Designing a Minibinder Against a Streptomyces CHRD Domain-Containing Protein

Target, a Streptomyces CHRD domain-containing protein: MRVSTAAATAALGAAALLASTAGTATAAPAAPADPVGGHGTHLVLLDGAQEVPGPGDPDGTGRFLYRISHGKLCYKLSVENVAPPTAAHIHIGQSGEAGPVIVTLNTPPENGSSSGCIRAQRTQTEANASTVLTYWELQGIKQNPFFFYTNVHNAQFPAGAVRGQL

Starting binder, 86 residues: MSELKKYVPEELYEELKRAKEELEKAGFEVHMSVKKIPDQPDVAIFVTVSEDGKVVVLMAVYDPEKDRFRGLPGLYPEEVRRRLRR

The two are predicted to dock like this:
């Protein structure tokens, strides 16, 4: 959901700023877009039925919000009705397939959320491969989101409790 | 390209090398890279193809335990040009 343009000035501006989208936009310009184009915030819904091998947790749900801008992927990941998470990832894999981890996400608490940003780098090493993305991996997520999924693991479902395609 | 040799069988490496050479003959700039994370068996392969400042990224996965390669269709010039026109 996008909030159009009502910053601190909107707090002083009466109903015209709340009812008007034009005047409220002046307070906070958006950050510059990535040279290859940026995406707005995307919502991914996670559940156990999407997991492979699966199914995962029949009662578990999750939400993954992400955006790609300024050479970074920034996100918020939350879960409900799952046993305590032990890991969270982005994987490469189409719906119905399992695939390797691309990058590790901050693990959410059992009934809460985690957040973070992953900066793209020109190269990566074995030591940081799970914590950074290369520029072309970030581009891959941006151009082909359907080939990637996010998931959350726990002890009850070590292959994944909940999953959603980007 | 040389990092790829560490993670895939010789035949697959030669196929990927041949695909890269065909794309280069068609006028593209091609970069192939791998992502391998400790303690996982699968290897992600990213192919970046560019022409005149436009870039497309193609992706594949190699599963060494099953000796199976899965990928996006079309490491060949016709498909790349179709994607670049978007």
């Amino acid at each position: 959901m996008r909030v159009s343009t009502a910053a601190a000035t909107a707090a002083l501006g009466a109903a015209a700023l709340l009812a008007s989208t034009a005047g409220t936009a002046t307070a906070a310009p958006a950050a510059p877009a990535d040279p290859v184009g940026g995406h707005g915030t995307h919502l991914v819904l996670l559940d156990g039925a999407q997991e492979v091998p699966g199914p995962g947790d029949p009662d578990g749900t999750g939400r993954f919000l992400y955006r790609i801008s300024h050479g970074k992927l920034c996100y918020k990941l939350s879960v409900e009705n799952v046993a305590p998470p032990t890991a969270a990832h982005i994987h490469i894999g189409q719906s119905g397939e399992a695939g390797p981890v691309i990058v590790t996400l901050n693990t959410p608490p059992e009934n809460g959320s985690s957040s973070g940003c992953i900066r793209a780098q020109r190269t990566q090493t074995e030591a940081n491969a799970s914590t950074v993305l290369t520029y072309w991996e970030l581009q891959g997520i941006k151009q082909n989101p359907f080939f990637f999924y996010t998931n959350v693991h726990n002890a009850q479902f070590p292959a994944g409790a909940v999953r959603g395609q980007l | 390209m040389s990092e790829l040799k560490k993670y895939v069988p010789e035949e697959l490496y030669e196929e990927l090398k041949r695909a890269k050479e065909e794309l280069e003959k068609a006028g593209f700039e091609v970069h192939m890279s791998v992502k391998k994370i400790p303690d996982q068996p699968d290897v992600a392969i990213f192919v970046t193809v560019s022409e005149d400042g436009k870039v497309v990224v193609l992706m594949a996965v190699y599963d060494p335990e099953k000796d199976r390669f899965r990928g996006l269709p079309g490491l060949y010039p016709e498909e790349v040009r179709r994607r670049l026109r978007r």

The site combined a target helix bearing Trp136, Glu137 and Gln143, hydrophobic strand residues Ile92, Ile102 and Phe148, and loops around Pro100 and Ala129. The binder met it mainly with its β-strands and a connecting loop. All structures and binding effects described here came from computation, not experiment.

Mutant 1. The binder was altered by Ala44→Asn/Phe46→Tyr/Leu72→His. Ala44 had grazed target Ile92, Pro100 and Ile102, Phe46 had packed against target Ile102, Glu137 and Phe148, and Leu72 had no stable contact. The predicted grip was greatly loosened. No reliable pose emerged. Polar groups may have suited this largely hydrophobic patch poorly, but no single edit could be blamed.

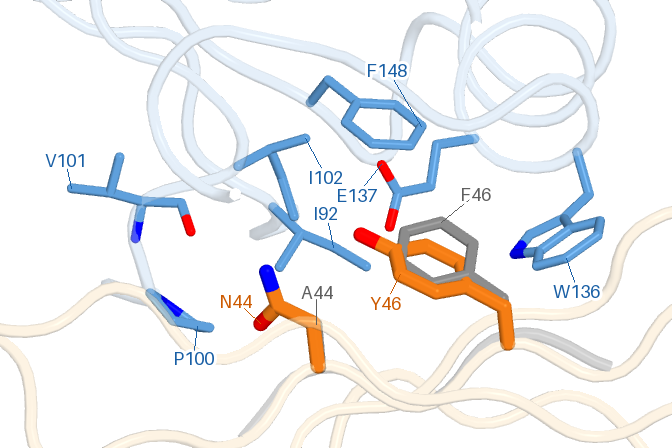
Phe46→Tyr and Ala44→Asn, laid onto the earlier pose near target Ile92, Ile102 and Phe148, with old side chains gray, new ones orange and target residues blue. Only one of the repeated predictions is pictured each time, with dashes for its possible hydrogen bonds; a bond that most other predictions lack is treated as absent in the text.

Mutant 2. Val57→His replaced a binder residue that lay against target Gln139 and Gly140 and hydrogen-bonded through its backbone to target Gln143 and Asn144. The edit likely disfavored complex formation strongly. The binder could not be placed with confidence, perhaps because an imidazole ring was too bulky so close to the helix.

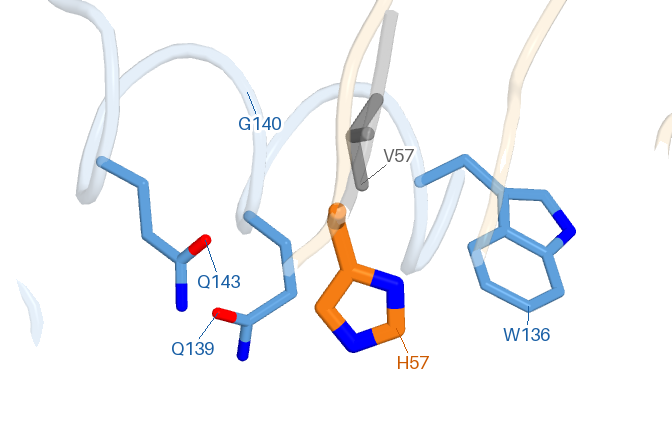
Val57→His beside target Trp136, Gln139, Gly140 and Gln143.

Mutant 3. Leu72→Gln changed a binder loop residue with no steady target contact. Adding it was expected to make binding much weaker. No dependable pose was found, which the contacts did not explain. The leucine may have supported the binder's own fold.

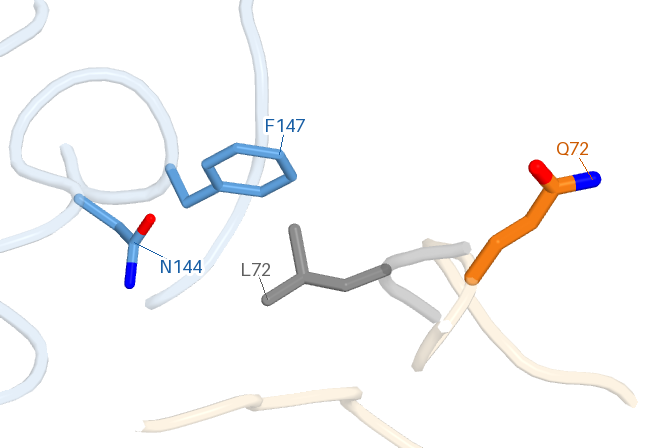
Leu72→Gln, laid onto the earlier pose near target Asn144 and Phe147.

Mutant 4. Val55→Glu fell where the binder's backbone hydrogen-bonded to target Gln143. It yielded a binder predicted to grip more firmly than the best design so far, and was kept. The backbone bond persisted, and binder Val57 now packed against Gln143 too. The strand may have seated better, although the carboxylate showed no partner of its own.

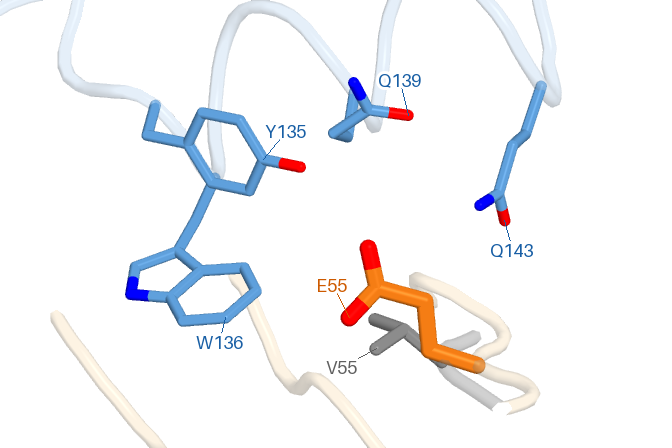
Val55→Glu with target Tyr135, Trp136, Gln139 and Gln143.

Mutant 5. The binder was altered by Tyr7→Phe/Lys35→Ile/Arg70→Tyr. Tyr7 had hydrogen-bonded to target Glu126. Lys35 had bonded to target Gln124 and the backbone of Ile102, Ala129 and Val132, and formed a salt bridge with Glu137. Arg70 had paired with target Glu97 and bonded to the Ala98 backbone. The modelled grip was loosened. In a shifted pose, Phe7 lost contact, Ile35 only packed against target Glu137, and Tyr70 lay against target Ile92, Glu97, Gly99 and Pro100. The added packing apparently could not replace the lost polar bonds.

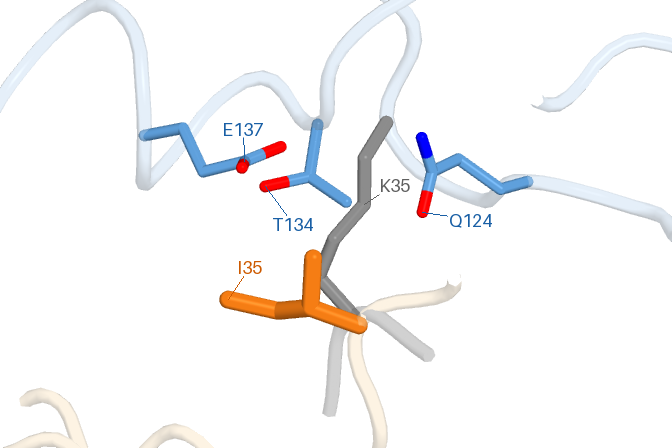
Lys35→Ile near target Gln124, Thr134 and Glu137, with the old binder laid onto the new pose.

Mutant 6. Gln40→Tyr replaced a binder loop residue that rested on target Pro100 and Val101 and hydrogen-bonded to the Val101 backbone. Complex formation was likely much disfavored. No convincing pose remained, possibly because a rigid ring could not reproduce the flexible amide's bond.

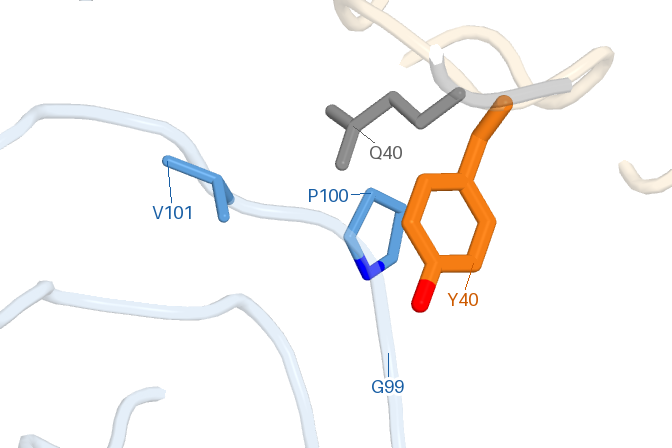
Gln40→Tyr beside target Gly99, Pro100 and Val101.

Mutant 7. Ile37→Arg/Asp42→Lys/Ala44→Ile came next. In the binder, Ile37 had packed against target Val101, Ile102, Ala129 and Ser130, Asp42 had touched target Pro100, and Ala44 had brushed target Ile92 and Ile102. Adding these edits was expected to weaken binding severely. The complex had no reliable pose. Extra bulk and positive charge at a mostly nonpolar surface were plausible causes, though the edits' effects could not be separated.

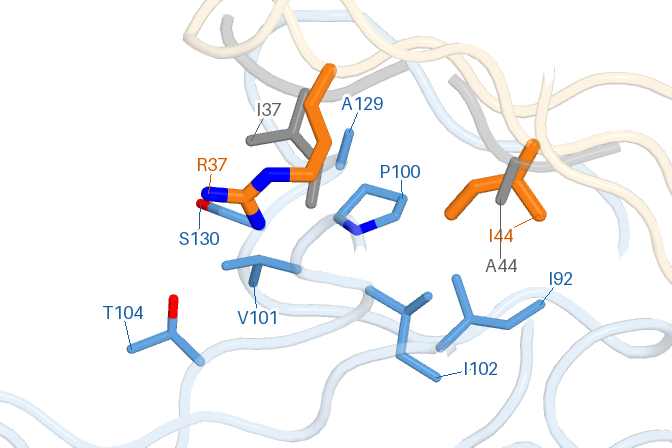
Ile37→Arg and Ala44→Ile near target Ile92, Val101, Ile102 and Ala129.

Mutant 8. Phe46→Leu removed the binder ring that contacted target Ile102, Glu137 and Phe148. It yielded a binder predicted to grip far less firmly. No pose could be trusted. Hydrophobicity alone seemed insufficient here, and the ring's size and flat shape probably mattered.

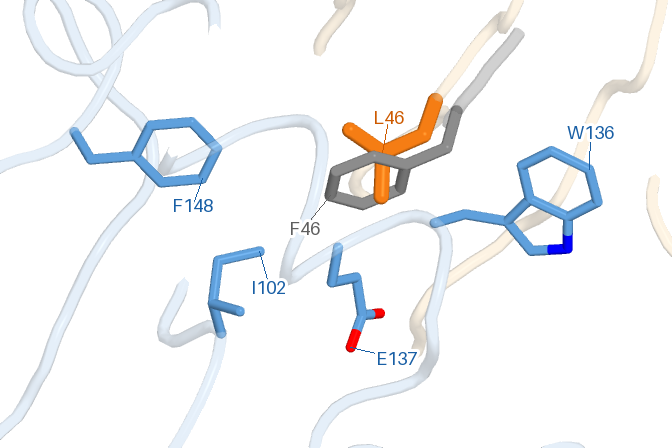
Phe46→Leu among target Ile102, Trp136, Glu137 and Phe148.

Mutant 9. The binder was altered by Lys35→Tyr, at the residue that paired with target Glu137 and bonded to Gln124 and three backbone sites. Its predicted grip was drastically loosened. The model gave no confident placement. Like isoleucine in mutant 5, tyrosine lacked the ammonium group that probably satisfied this cluster of oxygens.

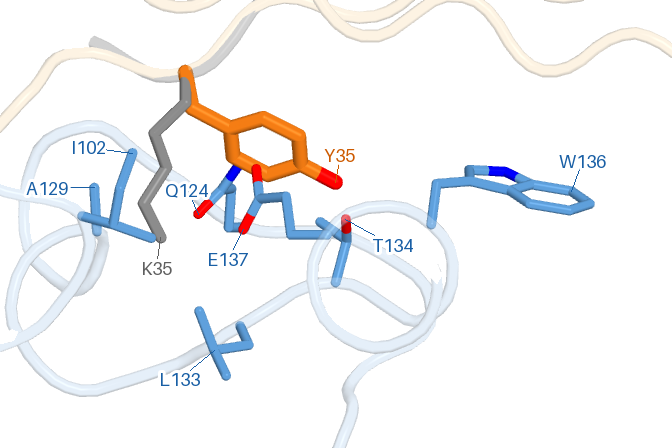
Lys35→Tyr, laid onto the earlier pose near target Ile102, Gln124, Ala129 and Glu137.

Mutant 10. Ala44→Thr enlarged a binder side chain that scarcely reached target Ile92 and Ile102. The edit likely favored complex formation and was carried forward. Thr44 packed against both isoleucines, while a shift in pose cost binder Ile37 and Gln40 their packing on target Ile102 and Pro100, respectively. Threonine, compact and well suited to strands, seemed to fill a small gap. Asparagine and isoleucine had been tried here only alongside other edits.

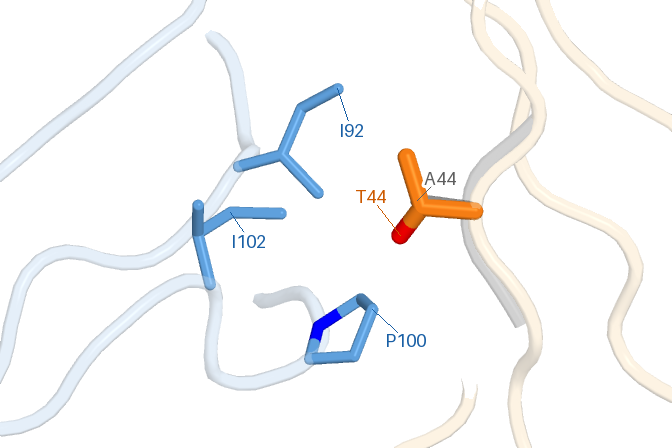
Ala44→Thr near target Ile92, Pro100 and Ile102, with the old binder laid onto the new pose.

Mutant 11. Glu10→Lys reversed the charge of a binder helix residue without a stable target contact. Adding it was expected to make binding little different, and it was not kept. The pose moved, but Lys10 also found no partner, so its charge presumably mattered little.

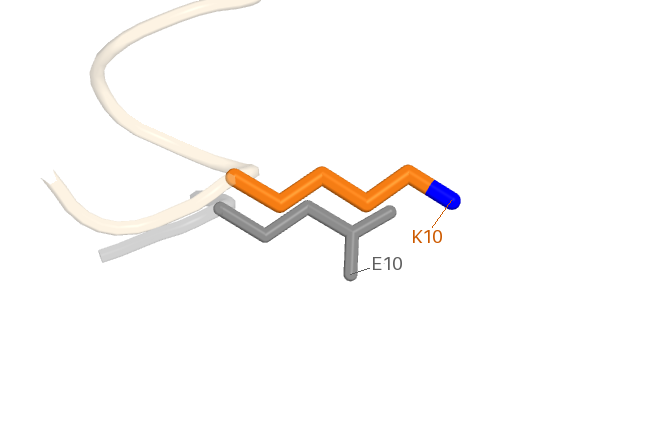
Glu10→Lys, with no target residue close enough to be drawn.

Mutant 12. Lys35→Tyr was tried again, now alongside binder Thr44, with the lysine still tied to target Glu137, Gln124 and nearby backbone. It yielded a binder predicted to grip far less firmly than the best design so far. Again no reliable pose appeared, suggesting that packing at position 44 could not offset the lost polar network.

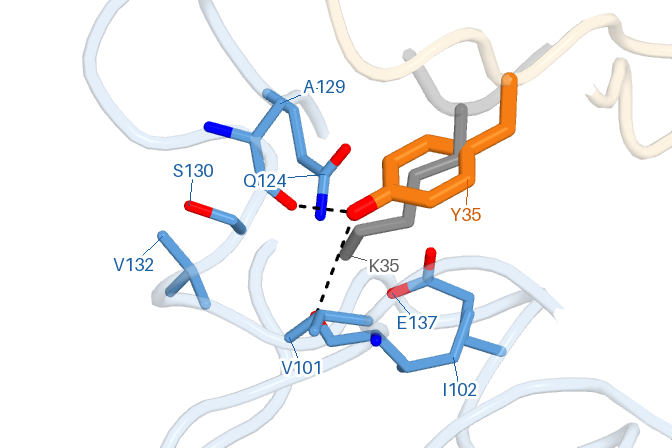
Lys35→Tyr among target Ile102, Gln124, Ala129, Val132 and Glu137.

Mutant 13. The binder was altered by Met59→Pro, at a strand residue that packed against target Ile92, Gly140, Asn144, Phe147 and Phe148. The modelled grip was tightened, and the edit was retained. Pro59 touched only the last three. As the pose shifted, binder Phe46 gained target Gly140 and Phe148 but lost Ile102, binder Gln40 regained target Pro100, and binder Val57 lost its packing on target Gln143. The compact ring may have suited the aromatic surface while making room for Phe46.

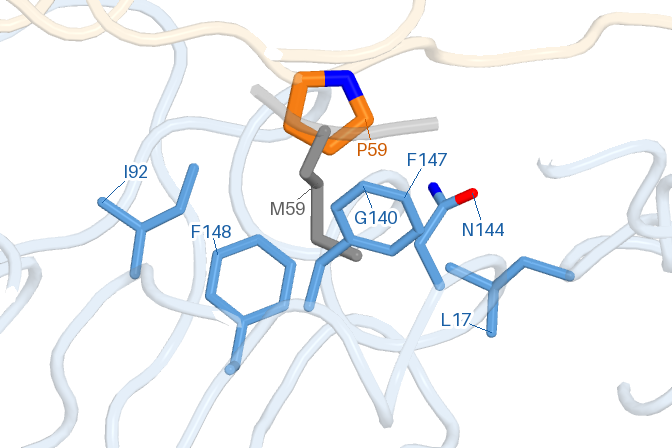
Met59→Pro near target Ile92, Gly140, Asn144, Phe147 and Phe148.

Mutant 14. Pro38→Gly removed a binder loop side chain that rested on target Glu126. It likely left complex formation about the same and was not adopted. That contact vanished, but in an adjusted pose binder Ile37 reached target Ile102 and binder Val57 reached target Trp136. The gains may have balanced the loss.

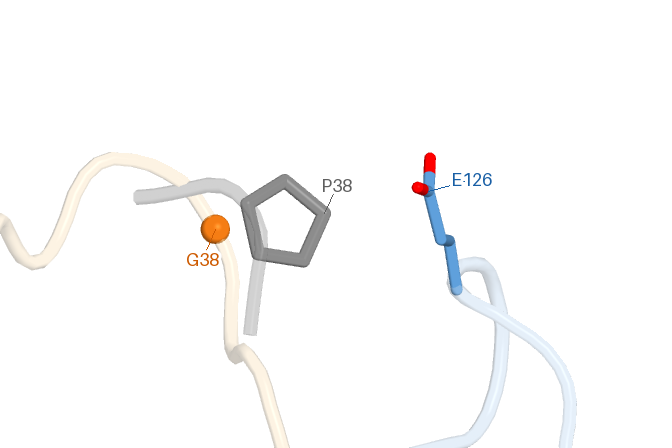
Pro38→Gly beside target Glu126.

Mutant 15. Tyr7→Glu/Ile37→Phe/Arg83→Lys changed three binder contacts. Tyr7 had hydrogen-bonded to target Glu126, Ile37 had packed against target Val101, Ala129 and Ser130, and Arg83 had bonded to target Asn144. Adding the edits was expected to make binding far weaker. No credible pose resulted. Repulsion from Glu126 or crowding at position 37 could have contributed, but neither was tested alone.

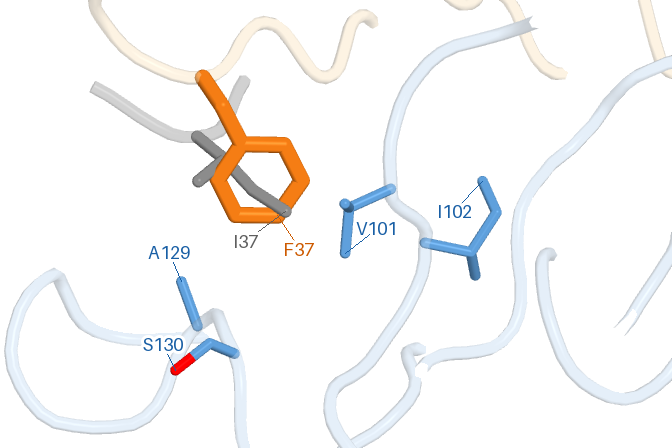
Ile37→Phe near target Val101, Ile102, Ala129 and Ser130.

Mutant 16. In Glu10→Lys/Thr48→Gly/Pro73→Glu, binder Thr48 had grazed target Trp136, while the other two residues had no steady contact. The combination yielded a binder predicted to grip more firmly, and all three edits were kept. The new residues added no contacts themselves. However, the pose shifted: binder Val34 bonded through its backbone to target Gln124, binder Glu55 hydrogen-bonded to target Tyr135, and binder Phe46 regained target Ile102. The benefit was probably indirect and could not be assigned to one edit, though Glu10→Lys alone had earlier changed little.

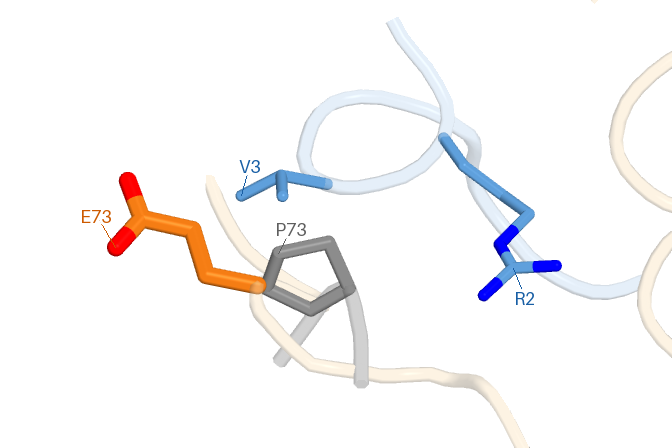
Pro73→Glu near target Arg2 and Val3.

Mutant 17. The binder was altered by His31→Tyr, where the histidine packed against target Trp136. Its predicted grip stayed about as it was, and the edit was not kept. Despite a shift in pose, Tyr31 met the same tryptophan, so either ring appeared adequate.

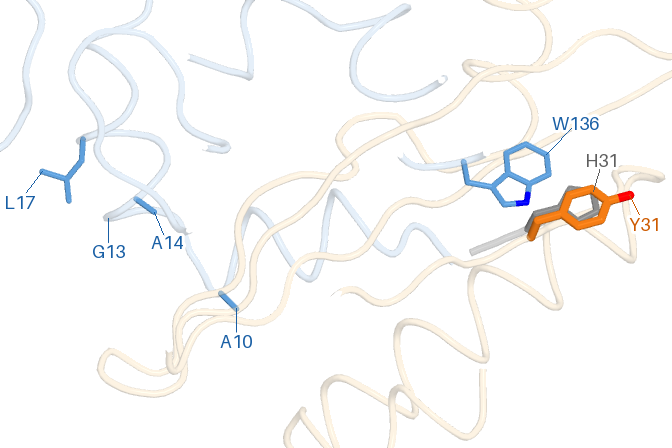
His31→Tyr near target Ala14, Leu17 and Trp136.

Mutant 18. Val56→Met lengthened a binder residue that only skimmed target Gln143. It likely left complex formation essentially unaffected and was not retained. Met56 remained marginal, while the pose moved and binder Glu55 lost its backbone bond to Gln143. The longer side chain seemed to find nothing to fill.

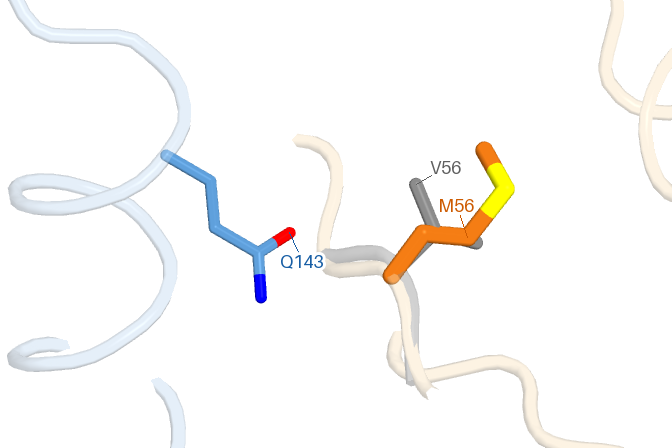
Val56→Met beside target Gln143.

The best design overall was mutant 16, carrying Glu10→Lys/Ala44→Thr/Thr48→Gly/Val55→Glu/Met59→Pro/Pro73→Glu. Its interface was modelled with confidence, and it was predicted to bind far better than the starting binder.

Final binder: MSELKKYVPKELYEELKRAKEELEKAGFEVHMSVKKIPDQPDVTIFVGVSEDGKEVVLPAVYDPEKDRFRGLEGLYPEEVRRRLRR

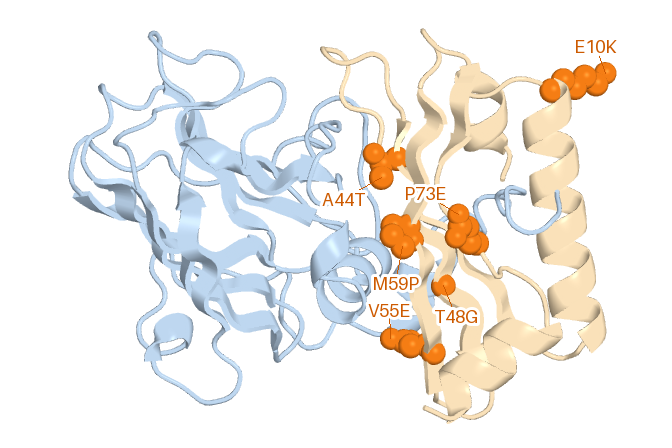
The final complex, with the target pale blue, the binder pale orange and side chains that differ from the start shown as orange spheres.

Against this target, the predictions favored a polar anchor beside closely fitted packing. The anchor was binder Lys35, engaging target Glu137, Gln124 and several backbone sites. The packing came from a phenylalanine at binder position 46 against target Ile102 and Phe148, threonine at 44 against the two target isoleucines, and compact proline at 59 against target Phe147 and Phe148. Along the target helix, the predictions favored small, nonpolar Val57 and a glutamate at 55, and accepted either histidine or tyrosine at 31. Binder Gln40 was best left to bond with the target's Val101 backbone. Ile37, Tyr7 and Arg70 also held contacts, although their replacements were tested only in combinations. The predictions argued against removing the charge at 35, placing rings at 40 or 57, shrinking Phe46, or making Leu72 polar, even though that leucine had no steady contact with the target.